# Nanobody variants against a PepSY domain-containing protein

Target, a PepSY domain-containing protein: MKLTPLLLLIPLLSGAALADPQCTQADKSKWMSEADAQQQIKAMGYDIKKFKVTKTNCYEIYGWDKEKRKVEIYFDPTDLKKVKEEIDE

Starting nanobody binder, numbered sequentially along the chain: QVQLQESGGGLVQAGGSLRLSCAASGFTIGDYLSGWYRQAPGKEREFVAWILIGGITYYADSVKGRFTISRDNAKNTVYLQMNSLKPEDTAVYYCARRDIMQVDSEIYWGQGTQVTVSS

Co-folded model of the target and the binder:
């Protein structure tokens, strides 16, 4: 009697922590102020629930867009270029 | 068709003033981040000024206090008032816009206008 061992290759799903994007390496003296950044983000049509400065030099918001969809957006603090955007539809 | 048309460049003596204009067509300038960059011979294009949708203005350190950016939405035009000009301000000045609603948006450039500051 030959028992062939079935080698089950299960891929290891590494739980990668979701990393914030990198936004800028510019000195903070070149950053838009947090107050001015929030004023501009509101002028773009966003309703801001939470505003954060990330360890990766981004301005991050949680809030809603003009269409009332939940958004999470990462901005470059030097010019408010969107680096990453997630929309919950 | 999207266009940015710069005007107002020229030759001026040091200490003088110029006003640049950037007329936009094919889009509404007030819905975009708009501003100015410049490029001197043999140098990289560098940031000069932005005007944000909300009207807040930002400047490169080298021009703060001397240059003023403004926008006239009725004329669909952005201006750069340049005072106390120095020879190092000699460059081609480019109007620029960015669609800030797009992730990783690129700048749309105008054709440029020459500014020459003589000593």
């Amino acid at each position: 009697m030959k028992l062939t061992p079935l080698l089950l290759l299960i891929p290891l799903l590494s739980g990668a922590a979701l990393a914030d994007p990198q936004c800028t390496q510019a000195d903070k003296s070149k950053w838009m102020s947090e107050a001015d950044a929030q004023q501009q983000i509101k002028a773009m049509g966003y309703d801001i629930k939470k505003f954060k400065v990330t360890k990766t030099n981004c301005y991050e918001i949680y809030g809603w867009d003009k269409e009332k969809r939940k958004v999470e957006i990462y901005f470059d603090p030097t010019d408010l270029k969107k680096v990453k955007e997630e929309i919950d539809e | 068709q999207v266009q940015l048309q710069e005007s107002g460049g020229g030759l001026v003596q040091a200490g003088g003033s110029l006003r640049l204009s950037c007329a936009a067509s094919g889009f509404t300038i007030g819905d975009y981040l708009s501003g100015w960059y410049r490029q001197a011979p043999g140098k990289e294009r560098e940031f000069v000024a932005w005007i944000l949708i909300g009207g807040i203005t930002y400047y490169a350190d080298s021009v703060k206090g001397r240059f003023t950016i403004s926008r006239d939405n009725a004329k669909n035009t952005v201006y750069l008032q340049m005072n106390s000009l120095k020879p190092e301000d000699t460059a081609v000045y480019y109007c620029a816009r960015r669609d800030i609603m797009q992730v990783d948006s690129e700048i749309y450039w105008g054709q440029g206008t020459q500014v020459t500051v003589s000593s």

All structures and binding effects reported here were predicted computationally rather than measured.

## 1. Tyr58→Phe

Binder Tyr58, in CDR2, lay against target Met32 and hydrogen-bonded to the backbone of target Ser33. The Phe variant was assessed, and the edit was predicted to be inconsequential. Phe58 lost the hydrogen bond but touched target Trp31 as well as Met32, which may have compensated. The starting binder remained the parent sequence.

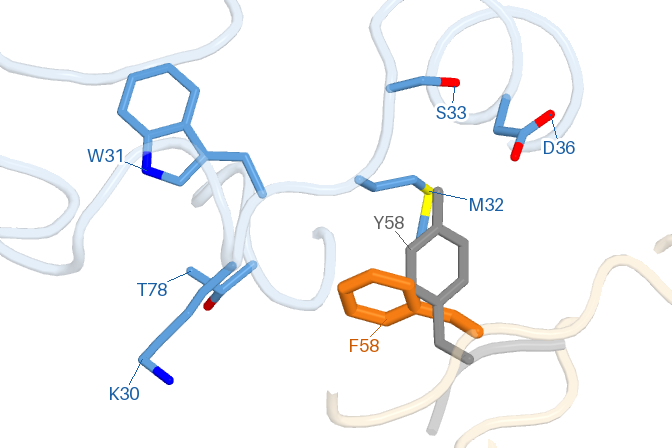
Tyr58→Phe near target Trp31, Met32 and Ser33, with the old side chain gray, the new one orange and target residues blue. In every panel, a dashed line is a polar contact in that particular model; the text follows the consensus of the predictions, so the two can differ.

## 2. Arg98→Tyr

Arg98, in CDR3, formed a salt bridge with target Asp79 and rested against target Lys81. Its replacement by Tyr was flagged for a large predicted affinity loss. No reliable complex was obtained, but removing the charge paired with Asp79 is a plausible cause.

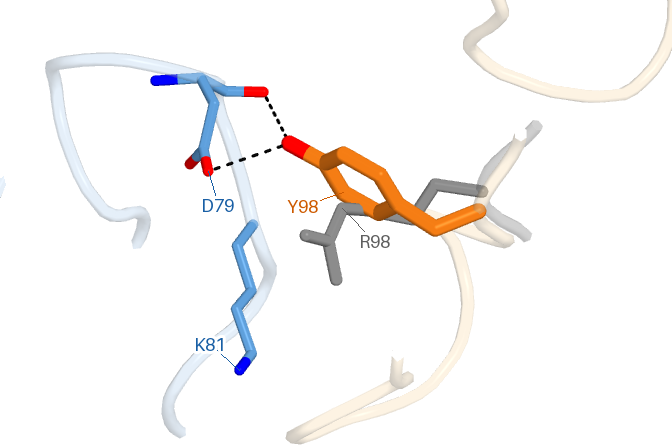
Arg98→Tyr near target Asp79 and Lys81.

## 3. Asp104→Tyr

Asp104, in CDR3, shared a backbone-to-backbone hydrogen bond with target Lys82. The Tyr substitution sharply reduced predicted affinity. The binder could not be placed with confidence; a bulky ring may have disturbed the backbone pairing.

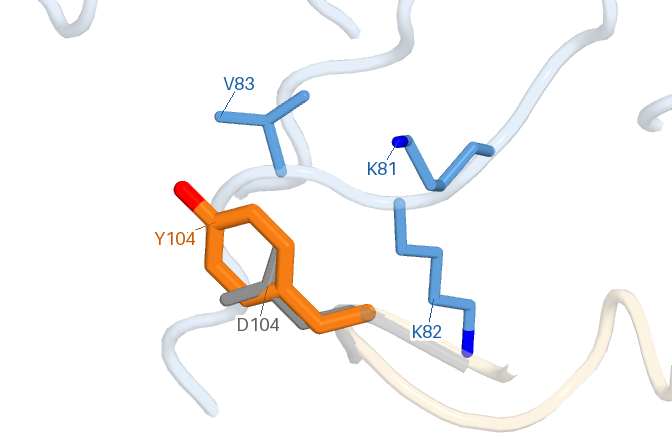
Asp104→Tyr near target Lys81, Lys82 and Val83.

## 4. Tyr58→Asp and Arg98→Lys

Tyr58 contacted target Met32 and Ser33, while Arg98 paired with target Asp79. The binder carrying both edits fell far below the parent sequence in predicted binding, and its placement was uncertain. Asp offers little surface to a methionine, and Lys lacks arginine's forked hydrogen-bonding group, so either edit could have contributed.

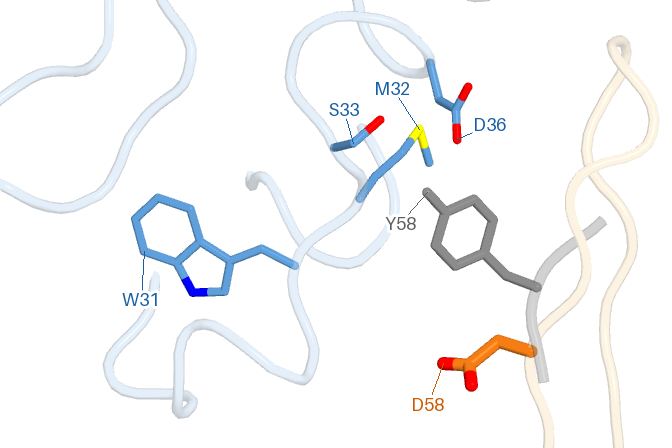
Tyr58→Asp near target Met32, Ser33 and Asp36.

## 5. Asp104→Glu

This edit lengthened the acidic residue whose backbone bonded to target Lys82. The modelled complex was about as tight as with the parent sequence. Glu104 kept that bond and added a salt bridge to target Lys81, whose benefit may have been offset by the cost of ordering two flexible side chains.

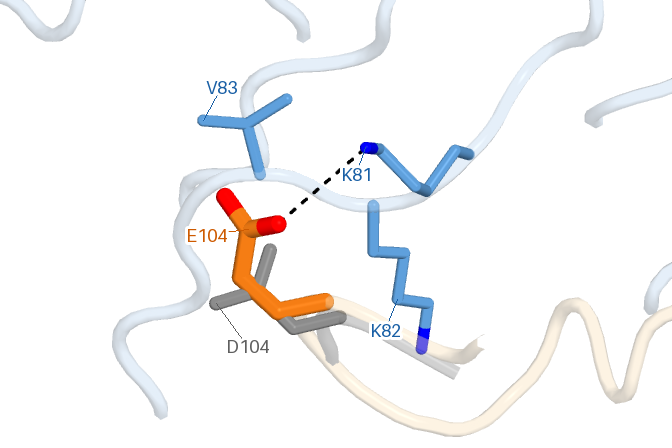
Asp104→Glu near target Lys81 and Lys82.

## 6. Ile56→Asn and Tyr58→Met

In CDR2, Ile56 touched target Asp36 and Gln39, and Tyr58 engaged target Met32 and Ser33. Together, the edits were predicted to be detrimental. Asn56 hydrogen-bonded to Asp36 and Gln39, while Met58 touched target Trp31 and Met32 without bonding to Ser33. Binder Leu33 and Ile100 also reached target Asp79 and Leu80, respectively. These gains apparently did not make up for what the original side chains supplied.

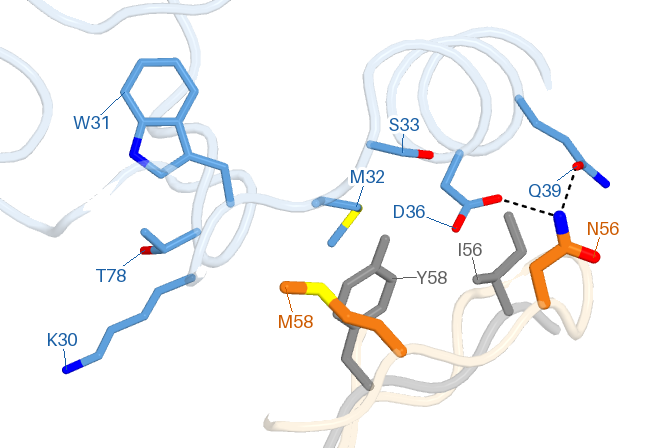
Ile56→Asn and Tyr58→Met near target Trp31, Met32, Asp36 and Gln39.

## 7. Ile56→Met

Met replaced the branched Ile56 lying against target Asp36 and Gln39. The edit was flagged as leaving predicted affinity essentially unchanged. Met56 retained only the Gln39 contact, suggesting that packing against Asp36 was dispensable here.

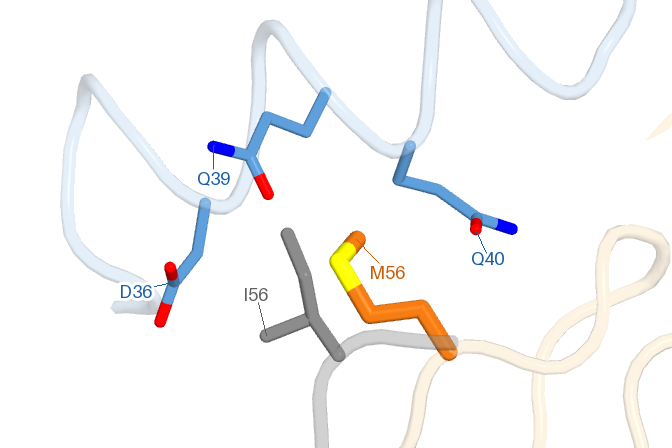
Ile56→Met near target Asp36, Gln39 and Gln40.

## 8. Tyr58→Leu and Val103→Pro

Tyr58 met target Met32 and Ser33, and Val103, in CDR3, leaned on target Lys82. The paired substitutions greatly reduced predicted affinity, and no dependable binding mode emerged. Leu removed the aromatic ring and Pro may have distorted the backbone beside binder Asp104, but their effects were not separated.

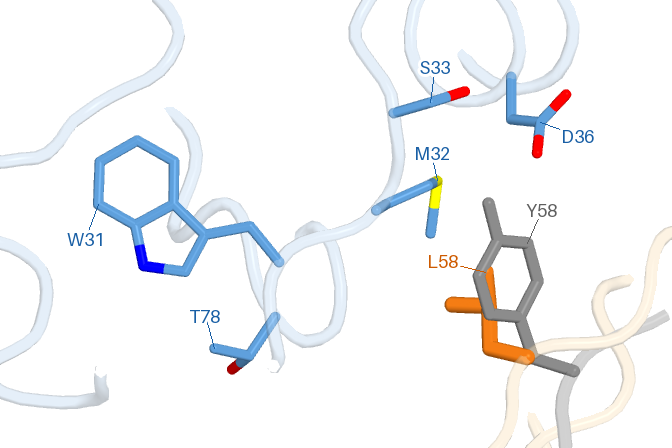
Tyr58→Leu near target Trp31, Met32 and Ser33.

## 9. Val103→Glu

Val103 offered a small nonpolar surface to target Lys82. The binder carrying Glu was predicted to underperform the parent sequence by a wide margin. Its position on the target was unresolved. Despite the nearby lysines, an acid apparently could not substitute for valine's compact packing.

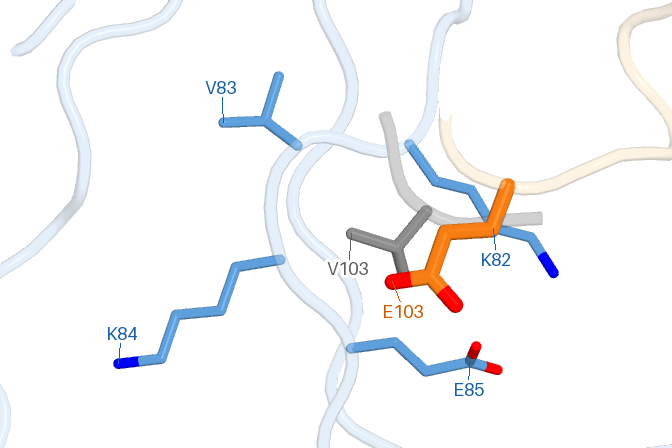
Val103→Glu near target Lys82, Lys84 and Glu85.

## 10. Ile100→Arg and Asp104→Asn

In CDR3, Ile100 touched target Met44, and Asp104 bonded to the backbone of target Lys82. The complex bearing both edits was predicted to be far looser than with the parent sequence. No trustworthy geometry resulted. A charge beside nonpolar Met44, the loss of an acid near target Lys81, or both may have been responsible.

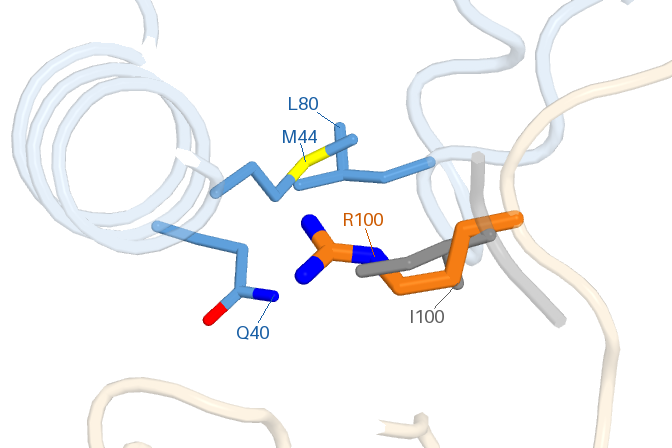
Ile100→Arg, superimposed on the parent sequence's pose, near target Gln40, Met44 and Leu80.

## 11. Gly54→Ala

Gly54, in CDR2, only grazed target Gln40 and Ala43. On assessment of the Ala variant, the edit was predicted to be beneficial. The Ala54 backbone hydrogen-bonded to Gln40. Binder Leu33 also reached target Asp79, although binder Arg98 now sat close to the like charge of target Lys81. Being less flexible than glycine, alanine may have steadied the loop in a shape suited to Gln40. This variant became the parent sequence.

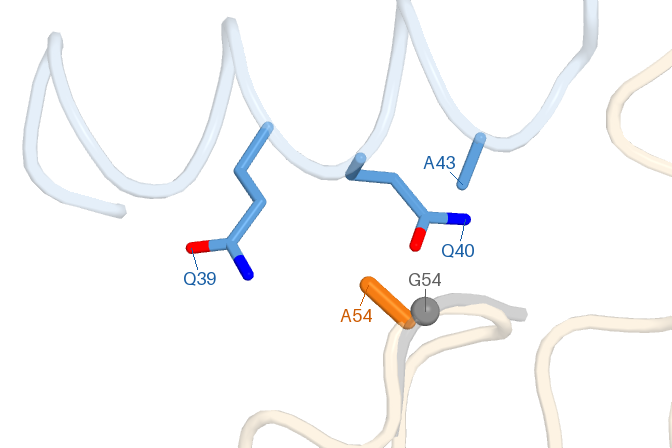
Gly54→Ala near target Gln39, Gln40 and Ala43.

## 12. Ile53→Asn and Ser105→Gly

Ile53, in CDR2, held target Gln40 through packing and a backbone hydrogen bond; Ser105, in CDR3, scarcely reached target Lys81. The pair of edits was flagged for a predicted affinity loss. Asn53 added a hydrogen bond to Gln40, Gly105 made no lasting contact, and binder Val103 gained one with target Lys84. Desolvating the amide or loosening CDR3 may have outweighed the additions.

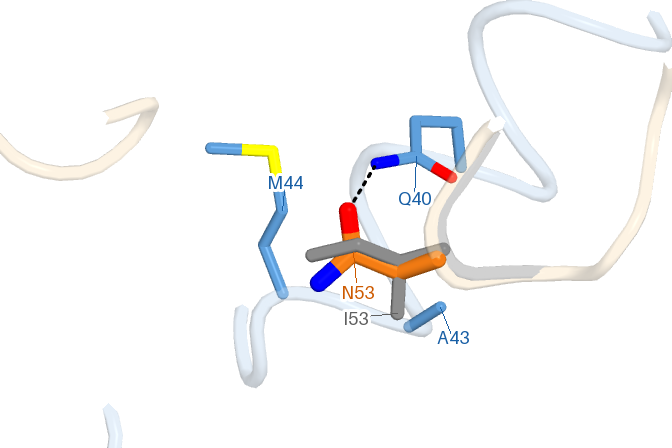
Ile53→Asn near target Gln40, Ala43 and Met44.

## 13. Ile100→Leu

Ile100 rested on target Met44. The Leu substitution enhanced predicted affinity. Leu100 touched both Met44 and target Leu80, so moving the branch point outward probably improved the fit to this nonpolar patch. The edit joined Ala54 in the parent sequence.

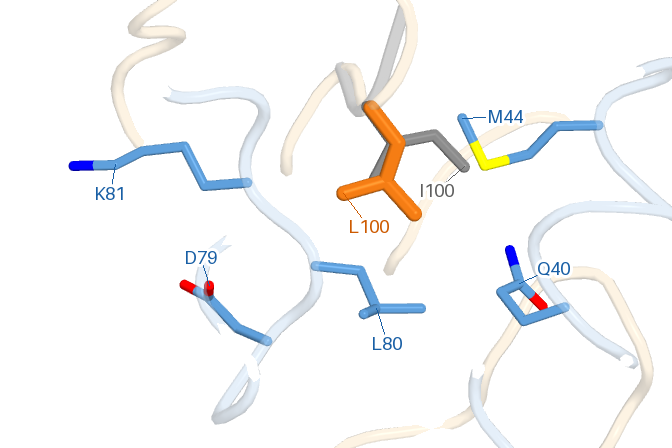
Ile100→Leu near target Met44 and Leu80.

## 14. Arg98→Tyr and Val103→Ile

Arg98 paired with target Asp79 beside Lys81, and Val103 contacted target Lys82 and Glu85. The binder carrying both edits greatly underperformed the parent sequence in predicted binding. Tyr98 only brushed Asp79 and Lys81, and binder Leu33 lost its Asp79 contact. Ile103 added target Lys84, and further packing appeared elsewhere. Because Arg98→Tyr alone had also fared badly, the missing salt bridge was the likelier cause.

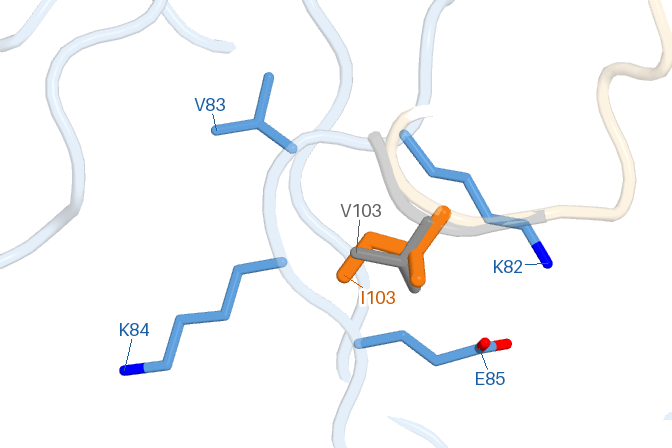
Val103→Ile near target Lys82, Lys84 and Glu85.

## 15. Met101→Ile

Met101, in CDR3, lay against target Met44 and Tyr46, and its backbone hydrogen-bonded to target Lys82. The complex bearing Ile was expected to be much looser than with the parent sequence. It could not be modelled reliably; this site may require methionine's long, unbranched side chain.

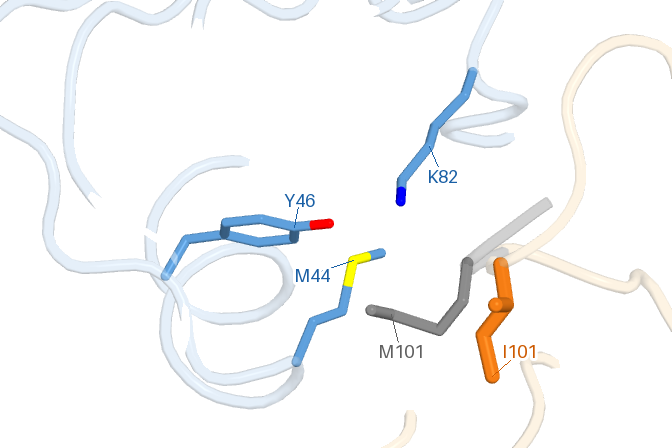
Met101→Ile near target Met44, Tyr46 and Lys82.

## 16. Val103→Gln

Val103 sat against target Lys82 and Glu85. The change to Gln was computed to be detrimental. Gln103 touched target Lys82, Val83 and Lys84 and hydrogen-bonded to the Glu85 backbone. These contacts did not explain the loss, although valine's preference for an extended backbone may have mattered beside this target strand.

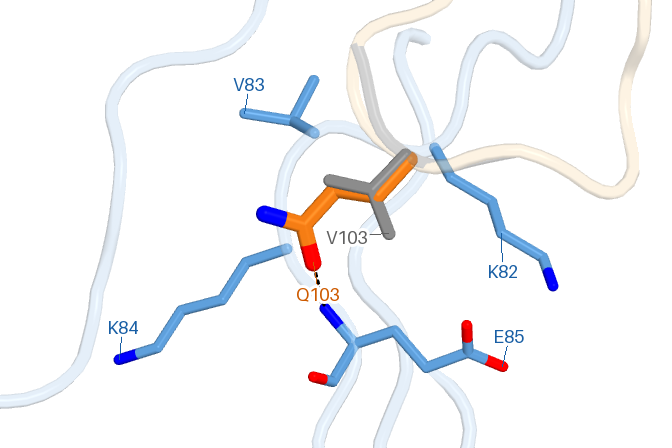
Val103→Gln near target Lys82, Val83, Lys84 and Glu85.

## 17. Trp50→Tyr

Trp50, in CDR2, contacted target Asp79. Its replacement by Tyr was flagged as neutral for predicted affinity and was not retained. Tyr50 kept the contact, suggesting that a smaller aromatic ring sufficed.

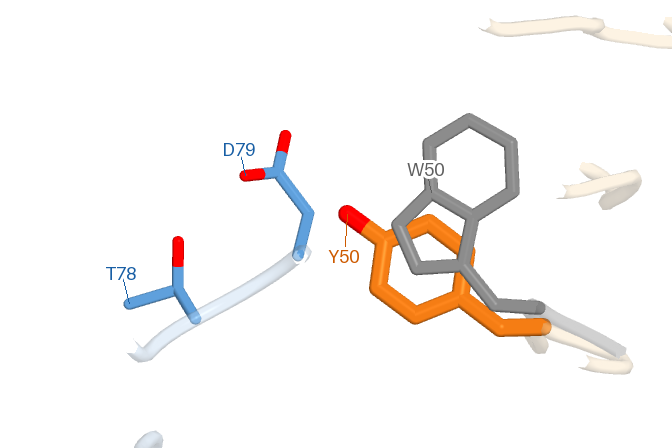
Trp50→Tyr near target Thr78 and Asp79.

## 18. Leu52→Phe and Ile53→Thr

In CDR2, Leu52 touched target Met32 and Gln40, while Ile53 lay against Gln40 and bonded to it through the backbone. The substitutions greatly enhanced predicted affinity, and both were kept. Phe52 preserved leucine's contacts and extended to target Asp79 and Leu80, while Thr53 hydrogen-bonded to Gln40. Binder Ile56 also reached Gln40, and binder Asp104 formed a salt bridge with target Lys81. The ring may have filled space between the target's helix and loops, but neither edit was tested alone.

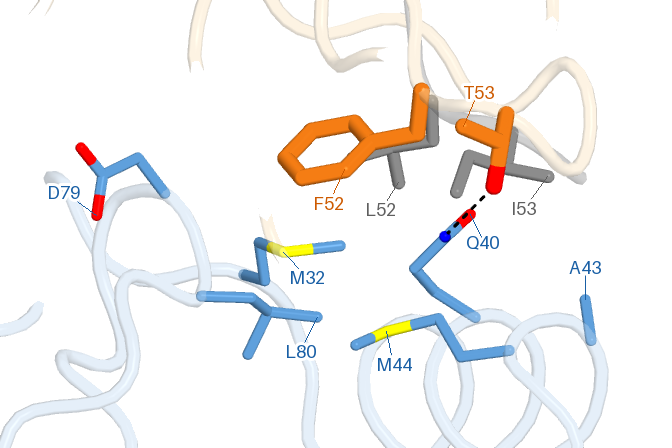
Leu52→Phe and Ile53→Thr near target Met32, Gln40, Asp79 and Leu80.

## Final design and target preferences

The best design carried Leu52→Phe, Ile53→Thr, Gly54→Ala and Ile100→Leu. Its predicted binding ranked far above that of the starting binder, and its interface was modelled confidently.

Final sequence: QVQLQESGGGLVQAGGSLRLSCAASGFTIGDYLSGWYRQAPGKEREFVAWIFTAGITYYADSVKGRFTISRDNAKNTVYLQMNSLKPEDTAVYYCARRDLMQVDSEIYWGQGTQVTVSS

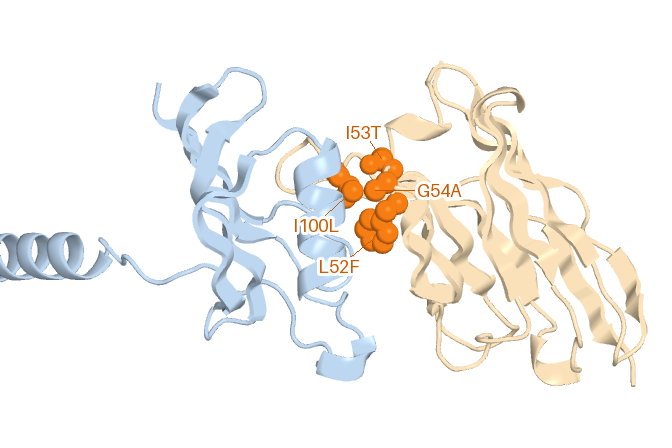
The final complex, with the target pale blue, the binder pale orange and side chains differing from the start as orange spheres.

In CDR2, the predictions favored aromatic Phe52 spanning target Met32, Gln40, Asp79 and Leu80, in combination with small, polar Thr53. Ala was preferred to Gly at position 54. Conservative changes were tolerated nearby: Trp or Tyr at 50, Ile or Met at 56, and Tyr or Phe at 58.

In CDR3, they favored Arg98 opposite target Asp79, nonpolar Leu100 and Met101 over target Met44, Tyr46 and Leu80, compact Val103, and an acidic residue at 104 with its backbone paired to target Lys82.

The predictions argued against Tyr at binder position 98 or 104, Ile at 101, and long polar side chains at 103. Extra hydrogen bonds or salt bridges did not by themselves ensure better predicted binding; the favored variants refined the fit while preserving these CDR3 anchors.